How does a binder grip a surface made mostly of loops, where acidic side chains sit among aromatic and greasy ones? The carboxylates need polar partners to replace the water they lose, while their nonpolar neighbours need close packing. That was the problem posed by this site on a phosphoglycerate mutase-like protein from Tremellomycetes.

The target sequence: MSHCPTDKRIFLVRHAQAEHNVFSDWSIHDPSLTPVGRRQAGRLQDETIGSLQGTAQLLVTSPLRRTMETTLIAFPELKRRLEAEGKKVVLLDIAQEVEDLPCDTPLHPREELASSMDGMFSDLDFTGLSPDYASKQGIFDPERAAERAELVRKWLRERPEQEIVLVAHGDILRYIVDGHHSSRRWRNAEVCEFAFQAGFEDPEARLVERRSTHDKKPAVIQTPTPPTSEGSKSPGPMFAMSP

The starting binder, a nanobody: EVQLLESGGGEVQPGGSLRLSCAASGFTVSNAQMSWYRQAPGKQREWVSTILRNGGTNYAESVKGRFTISRDNAKNTLYLQMSSLRAEDTAVYYCAAIISVPSKSPTLGFRKKMYWGQGTLVTVKP

Backbone model:
């Protein structure tokens, strides 16, 4: 019965490569995944089909397009299994990226999101989006990132599910895990496992990384991603210290 | 302190040209991603053009071939050369910069922050 927070398994995932990552073009509004990013998400599917996709009990994503796309490509078996249990993929507005740059700002108001991109996101659970989720004001103010990240940790702790997957972004994940804008790097499509350090008495709901998921295993570089031109070997999102 | 000061707006006939300038202080324009945005009366602010740190440029489809973004690193100034102007280009034009700044957090870190100028009005007469 009781689900002590220290027994929870929290899988934190950074989205796959998106358009703004290629040349560090932060002016692109709410960017989508690149063809490289779709292949990264496909490799993530392969890496997790025999593990967390079979055991996770909740699938959560930030409402930015790149995280929703990563979720749908990387975790289709998990999504199918949860839907058979009556659970939809949950949109969590407080999991959105930290900054108020165009690339970090939701493109669509809440009421338009389900029909966007030809209905790609129409079957997600929108009840977790506040009406002002795209505003970058209030709790979404970049200067309140540490506070917002604490709300994410508490939200995860309050869930009844014991094994949860959250797809989010490099900077907000630093705050979620470390409580501040740490030097921790999150690679595109990286998954790391965490648990809560203590029970409900911890006022900060602090997380600790599990050692076994600390050992990254490179994704198999196999298709089925479609081939792209050689231009996909761009310089990358350099100098962005935290893409 | 970061400041962006636009100039060069004014009235122009259709088909005419204007050059907007944005004098920057408190940072070096070559170390930032610099952009122009515009806001027509009653409309939301829209992206016009960006020049990346490596010098690469991007343009909104509505302005491609007519507008050119550039910078002068010695003068620390961003430019927007506008030609073949049309009535729909009437707007307040804003300079914007995205730069890395230290976090206010007691732990050291950097974040990307966007800064805006106050804008300069461009009116294309009917």
């Amino acid at each position: 019965m009781s689900h002590c927070p220290t027994d929870k398994r929290i899988f934190l995932v950074r989205h796959a490569q998106a358009e703004h990552n290629v040349f560090s073009d932060w002016s692109i509004h709410d960017p989508s995944l690149t063809p490289v990013g779709r292949r990264q998400a496909g490799r993530l599917q392969d890496e997790t089909i025999g593990s967390l996709q079979g055991t996770a009990q909740l699938l959560v994503t930030s409402p930015l397009r790149r995280t929703m796309e990563t979720t749908l490509i990387a975790f289709p078996e998990l999504k199918r299994r949860l839907e058979a249990e009556g659970k939809k993929v949950v949109l969590l507005d407080i999991a959105q990226e930290v900054e108020d740059l165009p690339c970090d700002t939701p493109l669509h108001p809440r009421e338009e999101l389900a029909s966007s991109m030809d209905g790609m996101f129409s079957d997600l659970d929108f009840t977790g989006l506040s009406p002002d989720y795209a505003s970058k004001q209030g709790i979404f103010d970049p200067e309140r990132a540490a506070e917002r990240a604490e709300l994410v940790r508490k939200w995860l702790r309050e869930r009844p599910e014991q094994e949860i997957v959250l797809v989010a972004h490099g900077d907000i994940l630093r705050y979620i895990v470390d409580g501040h804008h740490s030097s921790r790097r999150w690679r595109n499509a990286e998954v790391c496992e965490f648990a809560f350090q203590a029970g409900f008495e911890d006022p900060e709901a602090r997380l600790v990384e599990r050692r076994s998921t600390h050992d990254k295993k490179p994704a198999v570089i196999q298709t089925p991603t479609p081939p792209t031109s050689e231009g996909s070997k761009s310089p990358g999102p350099m100098f962005a210290m935290s893409p | 302190e970061v400041q962006l000061l636009e100039s060069g707006g004014g009235e122009v006939q259709p088909g005419g040209s204007l050059r907007l300038s944005c004098a920057a202080s408190g940072f070096t324009v070559s170390n930032a991603q610099m952009s122009w945005y515009r806001q027509a009366p009653g409309k939301q602010r829209e992206w016009v053009s960006t020049i990346l740190r490596n010098g690469g440029t991007n343009y909104a489809e509505s302005v491609k071939g007519r507008f050119t973004i550039s910078r002068d690193n010695a003068k620390n100034t961003l430019y927007l050369q506008m030609s073949s102007l049309r009535a729909e280009d009437t707007a307040v034009y804003y300079c914007a910069a995205i730069i890395s700044v230290p976090s206010k957090s007691p732990t050291l870190g950097f974040r990307k922050k966007m800064y805006w100028g106050q804008g300069t009005l461009v009116t294309v007469k009917p």

All structures and outcomes here were computed rather than measured, so read every binding effect as a prediction. Residues are numbered sequentially along each chain, not by an antibody scheme.

## Design 1: G109S, K112F

With G109S and K112F in CDR3, the binder was predicted to bind more readily than the starting design. K112 had rested against the target's W26 and L101; phenylalanine kept both and also reached M241. Position 109 made no lasting contact either way. The extra nonpolar contact may have helped, but the binder also shifted, and neither mutation was tested alone. Both were carried forward in the current lead.

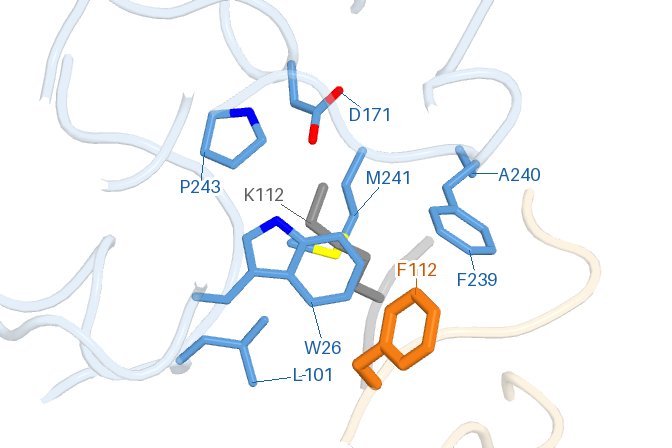
K112F near target W26, L101 and M241, with the old side chain gray, the new one orange and target residues blue. The close-ups each come from a single predicted structure, whose polar contacts are dashed; the text goes by what most predictions agree on, which may be fewer bonds.

## Design 2: L52Y, R53I, T107Q, L108S

The short version for L52Y, R53I, T107Q and L108S: much worse predicted binding than the current lead. Y52 added a hydrogen bond to target D25, I53 met target P237, and Q107 made a backbone hydrogen bond with target H181. However, the small S108 gave up leucine's packing against that histidine, and the binder moved, losing framework contacts with target S27. Those losses may have outweighed the gains.

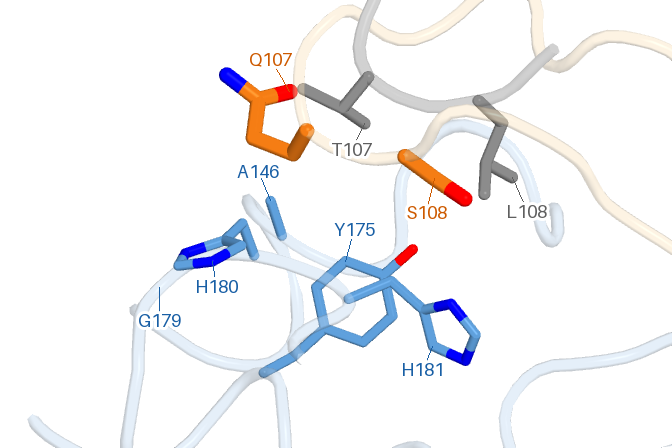
T107Q and L108S beside target A146, Y175, H180 and H181.

## Design 3: Q33N, S103Y

The computed effect of Q33N and S103Y on binding was negative. In the current lead, Q33 of CDR1 hydrogen-bonded to the target backbone at S24, W26 and S27. Asparagine, one methylene shorter, kept only the bond to S24. In CDR3, Y103 gained a hydrogen bond to target E99 and leaned on H181, perhaps too little to repay the shorter reach at position 33.

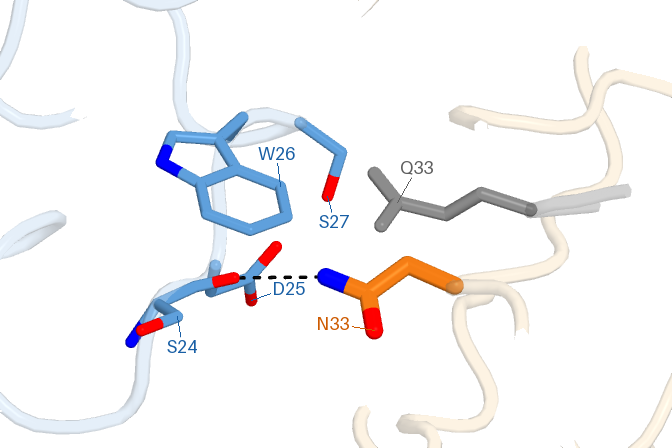
Q33N beside target S24, D25, W26 and S27.

## Design 4: Q33Y, L108N

Per the model, Q33Y with L108N probably lowered affinity sharply. The binder shifted, and N108 traded leucine's contact with target H181 for hydrogen bonds to the target backbone at P142, E143 and A146. Y33 lay against target W26 but made none of glutamine's backbone bonds, suggesting that a ring was a poor substitute for that amide.

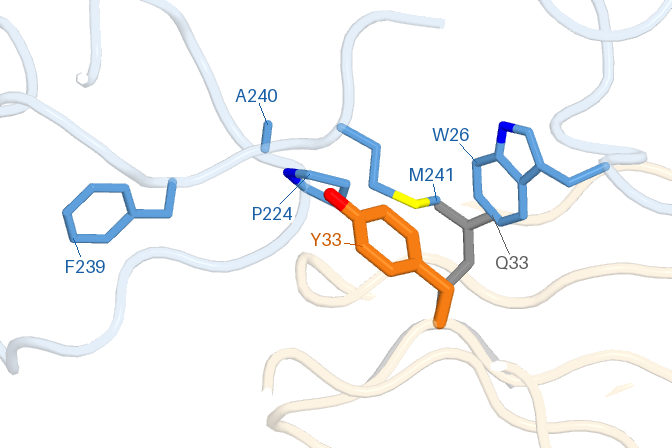
Q33Y near target W26, F239 and M241, with the old binder laid onto the new pose.

## Design 5: Q33Y, R53V, M114Y

Carrying Q33Y, R53V and M114Y, the binder was expected to bind far less readily. The mutations removed Q33's hydrogen-bonding amide, replaced an R53 that had no regular partner, and put a ring where M114 had touched target P102. The variant could not be placed reliably on the target, so no new contacts explained the drop.

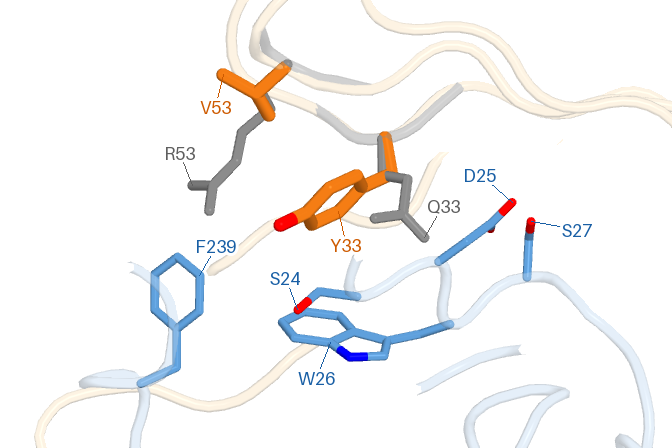
Q33Y and R53V near target D25, W26 and F239, with the variant laid onto the earlier design's pose.

## Design 6: S105G, T107P

For S105G and T107P, the forecast was worse binding. Glycine lost S105's faint touch on target E143, while proline sat against target H180 as threonine had. Both residues alter backbone flexibility, so CDR3 may have settled differently. The binder did shift and shed framework contacts, but the local changes explained little.

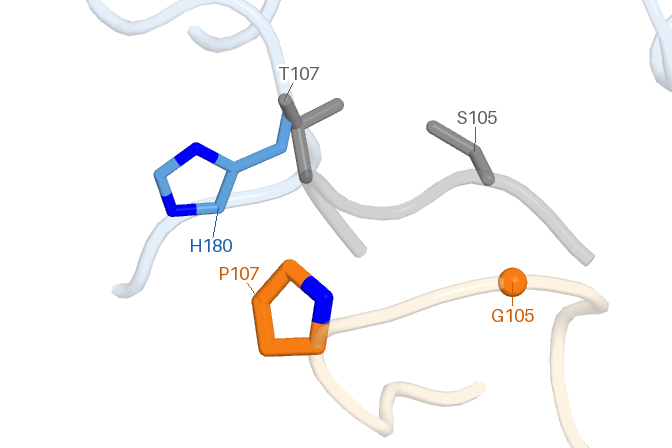
T107P and S105G with target H180, the old binder laid onto the new pose.

## Design 7: S105N, R111V

The modelled effect of S105N and R111V was strongly negative. R111 had formed salt bridges with the target's E99 and E143, which the short, uncharged valine only grazed. Position 105 stayed at the fringe of the interface. Leaving those acids without their positive partner was the likeliest cause.

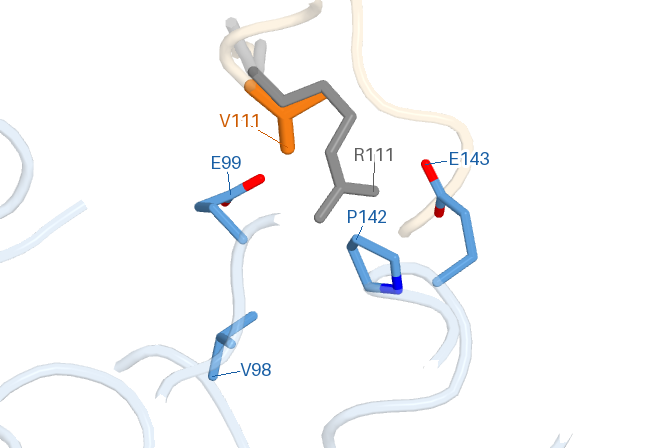
R111V beside target E99, P142 and E143.

## Design 8: R111N, F112M

According to the model, R111N and F112M probably cut affinity steeply. No trustworthy bound arrangement emerged. Methionine could in principle cover target W26 and L101 as F112 had, but neutral asparagine could not reproduce R111's salt bridges, which again made the lost charge a suspect.

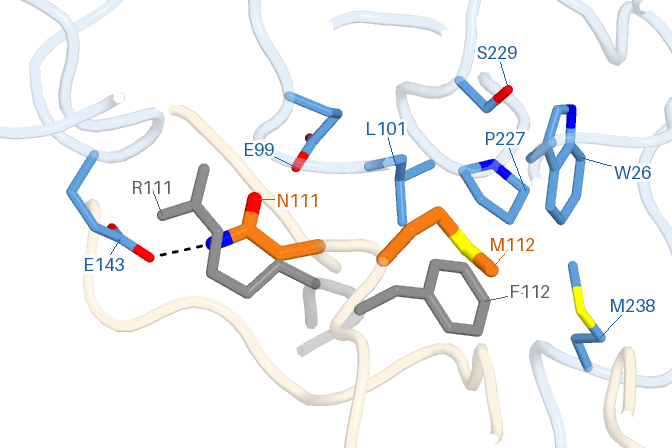
F112M and R111N with target W26, E99, L101 and E143.

## Design 9: S35D, L52H

With S35D and L52H, the binder was predicted to bind much less readily, and its position on the target was uncertain. In the current lead, S35 brushed target S27 and L52 lay against target D25. Adding a carboxylate near an already acidic loop may have been costly, though there were no dependable contacts to confirm it.

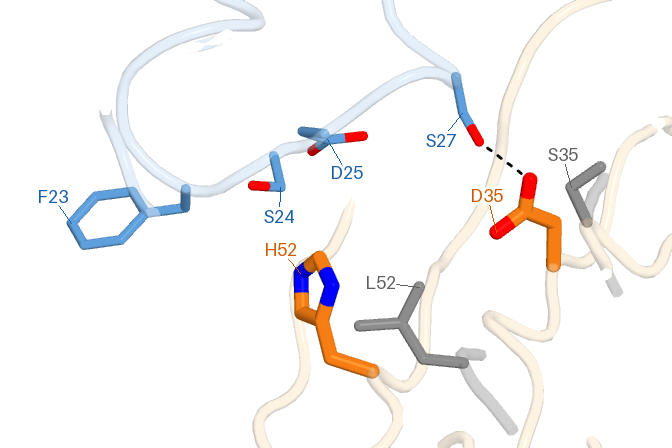
L52H and S35D with target F23, D25 and S27.

## Design 10: Q33W, L52H, R111K

In brief, Q33W, L52H and R111K gave far worse computed binding. They disturbed Q33's backbone bonds, L52's packing against target D25 and R111's salt bridges all at once. Lysine kept the charge, though not arginine's broad hydrogen-bonding head. Without a reliable structure of the complex, the blame could not be divided.

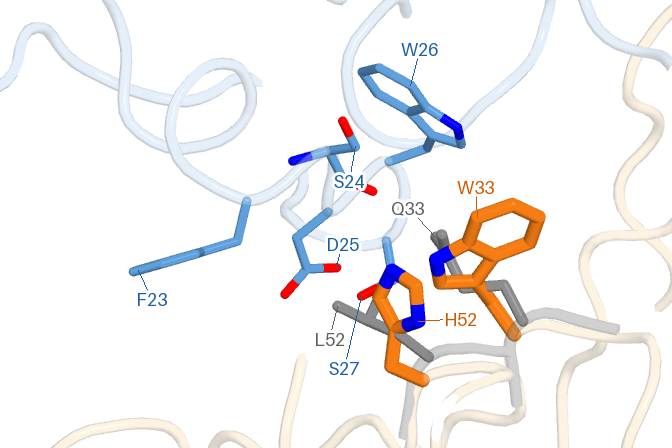
Q33W and L52H with the target loop from F23 to S27.

## Design 11: R53I, T107N, L108F

The predicted effect of R53I, T107N and L108F was negative. F108 kept leucine's contact with target H181 and added Y175, whereas N107 only skimmed target H180, where threonine had packed. Position 53 stayed out of steady contact. The looser fit at 107 may have mattered, but these small changes offered no clear explanation.

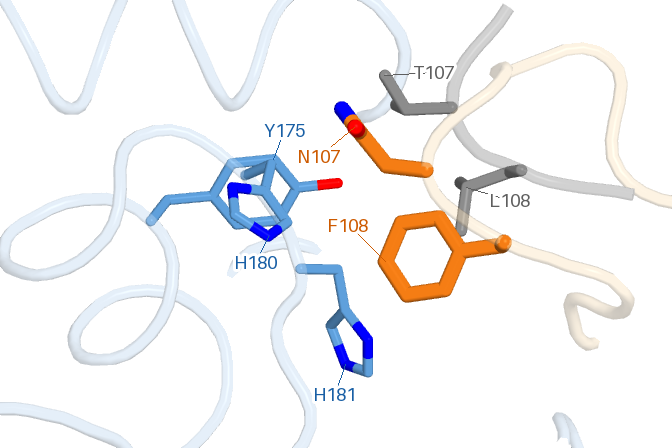
L108F and T107N beside target Y175, H180 and H181.

## Design 12: T50S, L52Y, F110Y

Per the model, T50S, L52Y and F110Y probably weakened affinity greatly. T50 had hydrogen-bonded to target D25 and S27 and packed against D25; serine kept only the S27 bond. Y52 gained a bond to target D25, but the binder's N58 lost its own. Y110, at a previously unengaged position, merely brushed target P235 and G236. A rearranged CDR2 grip on the aspartate was a plausible cause.

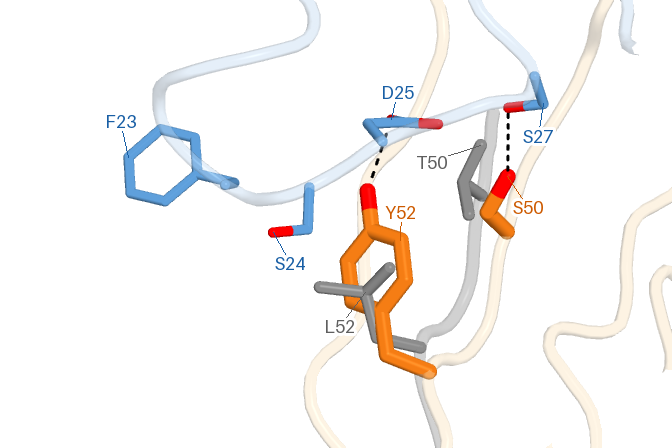
T50S and L52Y beside target F23, D25 and S27.

## Design 13: Q33E, R53T, F112K

Given Q33E, R53T and F112K, the binder was expected to bind less readily. E33 still bonded to the target backbone at W26 and S27, but brought a negative charge close to D25, and the binder's T50 lost its bond to that aspartate. K112 kept target W26 and L101 while losing M241, and position 53 remained unengaged. Charge repulsion was a reasonable, unproven explanation.

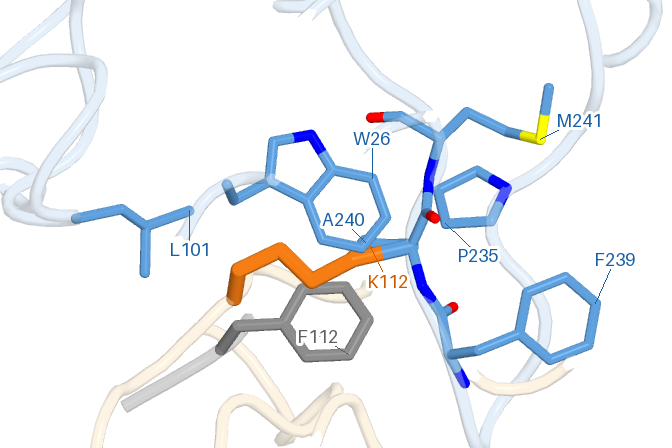
F112K near target W26, L101 and M241.

## Design 14: R53I, I98F, L108R, F112K

The short version for R53I, I98F, L108R and F112K: better predicted binding. F98 covered target W26, S27 and L101 as isoleucine had, and extended to P102. R108 stayed against target H181 while adding a salt bridge to E99 and a hydrogen bond to the backbone of P142. I53 found no partner, and K112 again let go of target M241.

A larger ring on the nonpolar patch and another positive charge beside the acids were the likeliest contributors, although neither was isolated. Phenylalanine at 112 was evidently dispensable here. All four mutations entered the current lead.

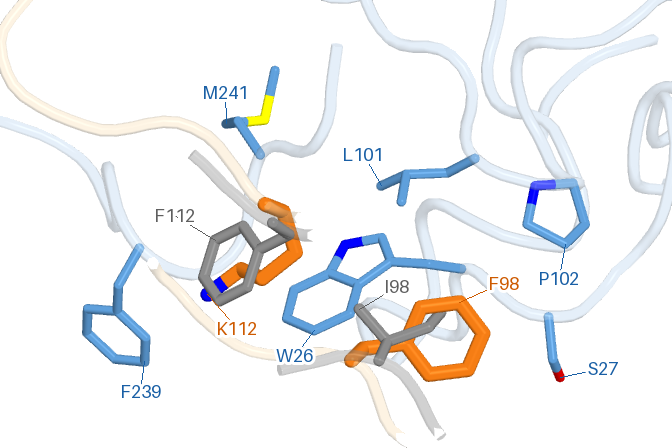
F112K and I98F near target W26, L101, P102 and M241.

## Design 15: I53R, S100R, S105G

The computed effect of I53R, S100R and S105G was positive, and all three were kept. S100 had made no lasting contact, but arginine stretched across the target's W26, M238, F239 and A240. It formed no salt bridge, so any benefit probably came from packing its long chain and flat head against them. The restored R53 lightly touched target P237 to F239, while G105 lost a backbone hydrogen bond to target E143. R100 offered the most obvious explanation, though the binder also shifted.

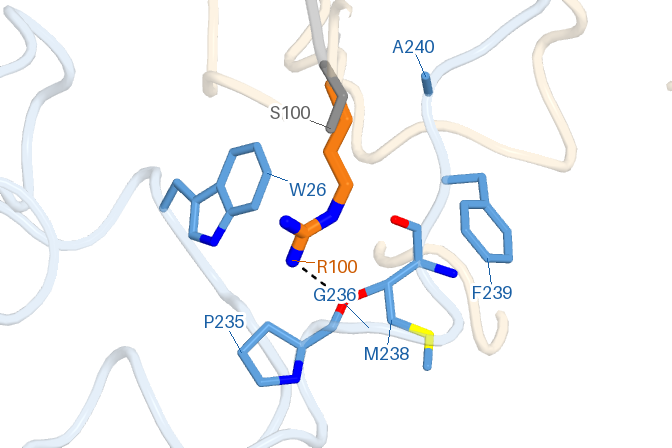
S100R near target W26, M238, F239 and A240, with the old binder laid onto the new pose.

## What the predictions favored

Design 15 was the best overall, with far better predicted binding than the start and a confidently modelled interface. It carried I98F, S100R, S105G, L108R and G109S; positions 53 and 112 had returned to their original residues.

Its sequence: EVQLLESGGGEVQPGGSLRLSCAASGFTVSNAQMSWYRQAPGKQREWVSTILRNGGTNYAESVKGRFTISRDNAKNTLYLQMSSLRAEDTAVYYCAAFIRVPSKGPTRSFRKKMYWGQGTLVTVKP

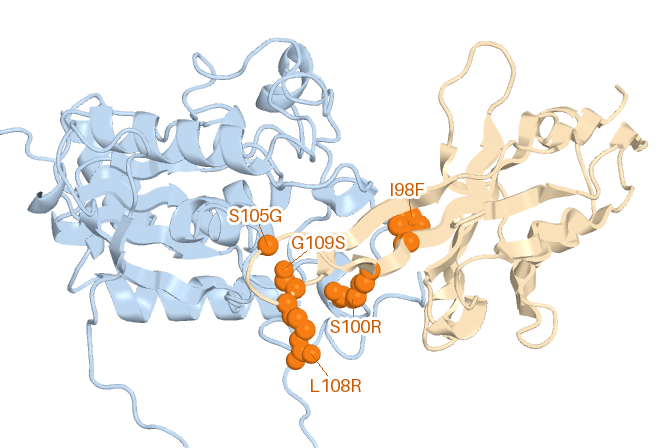
The whole final complex, with the target pale blue, the binder pale orange and side chains that differ from the start as orange spheres.

The predictions favored broad coverage of the target's W26, L101 and P102. The binder supplied it with an aromatic F98 and the long side chains of R100, K112 and M114, with R100 also reaching target M238 to A240. Lysine and phenylalanine both served at 112.

The target's E99 and E143 called for positive charge. The binder's R111 bridged both, and K113 joined it at E143. Every design that replaced R111 fared far worse, though always alongside other mutations. R108's role was less certain, since its salt bridge was not among the final contacts. Nearby, the binder's compact S103, P106, T107 and S109 lined the target loop from H180 to S183.

At the target's D25 to S27 loop, the predictions favored the binder's original residues: a long, neutral amide at 33, threonine at 50 and leucine at 52. The changes to avoid, judging from these combined mutations, were shortening 33 or 50, putting rings at 33 or 52, adding acids near target D25, and giving up arginine at 111.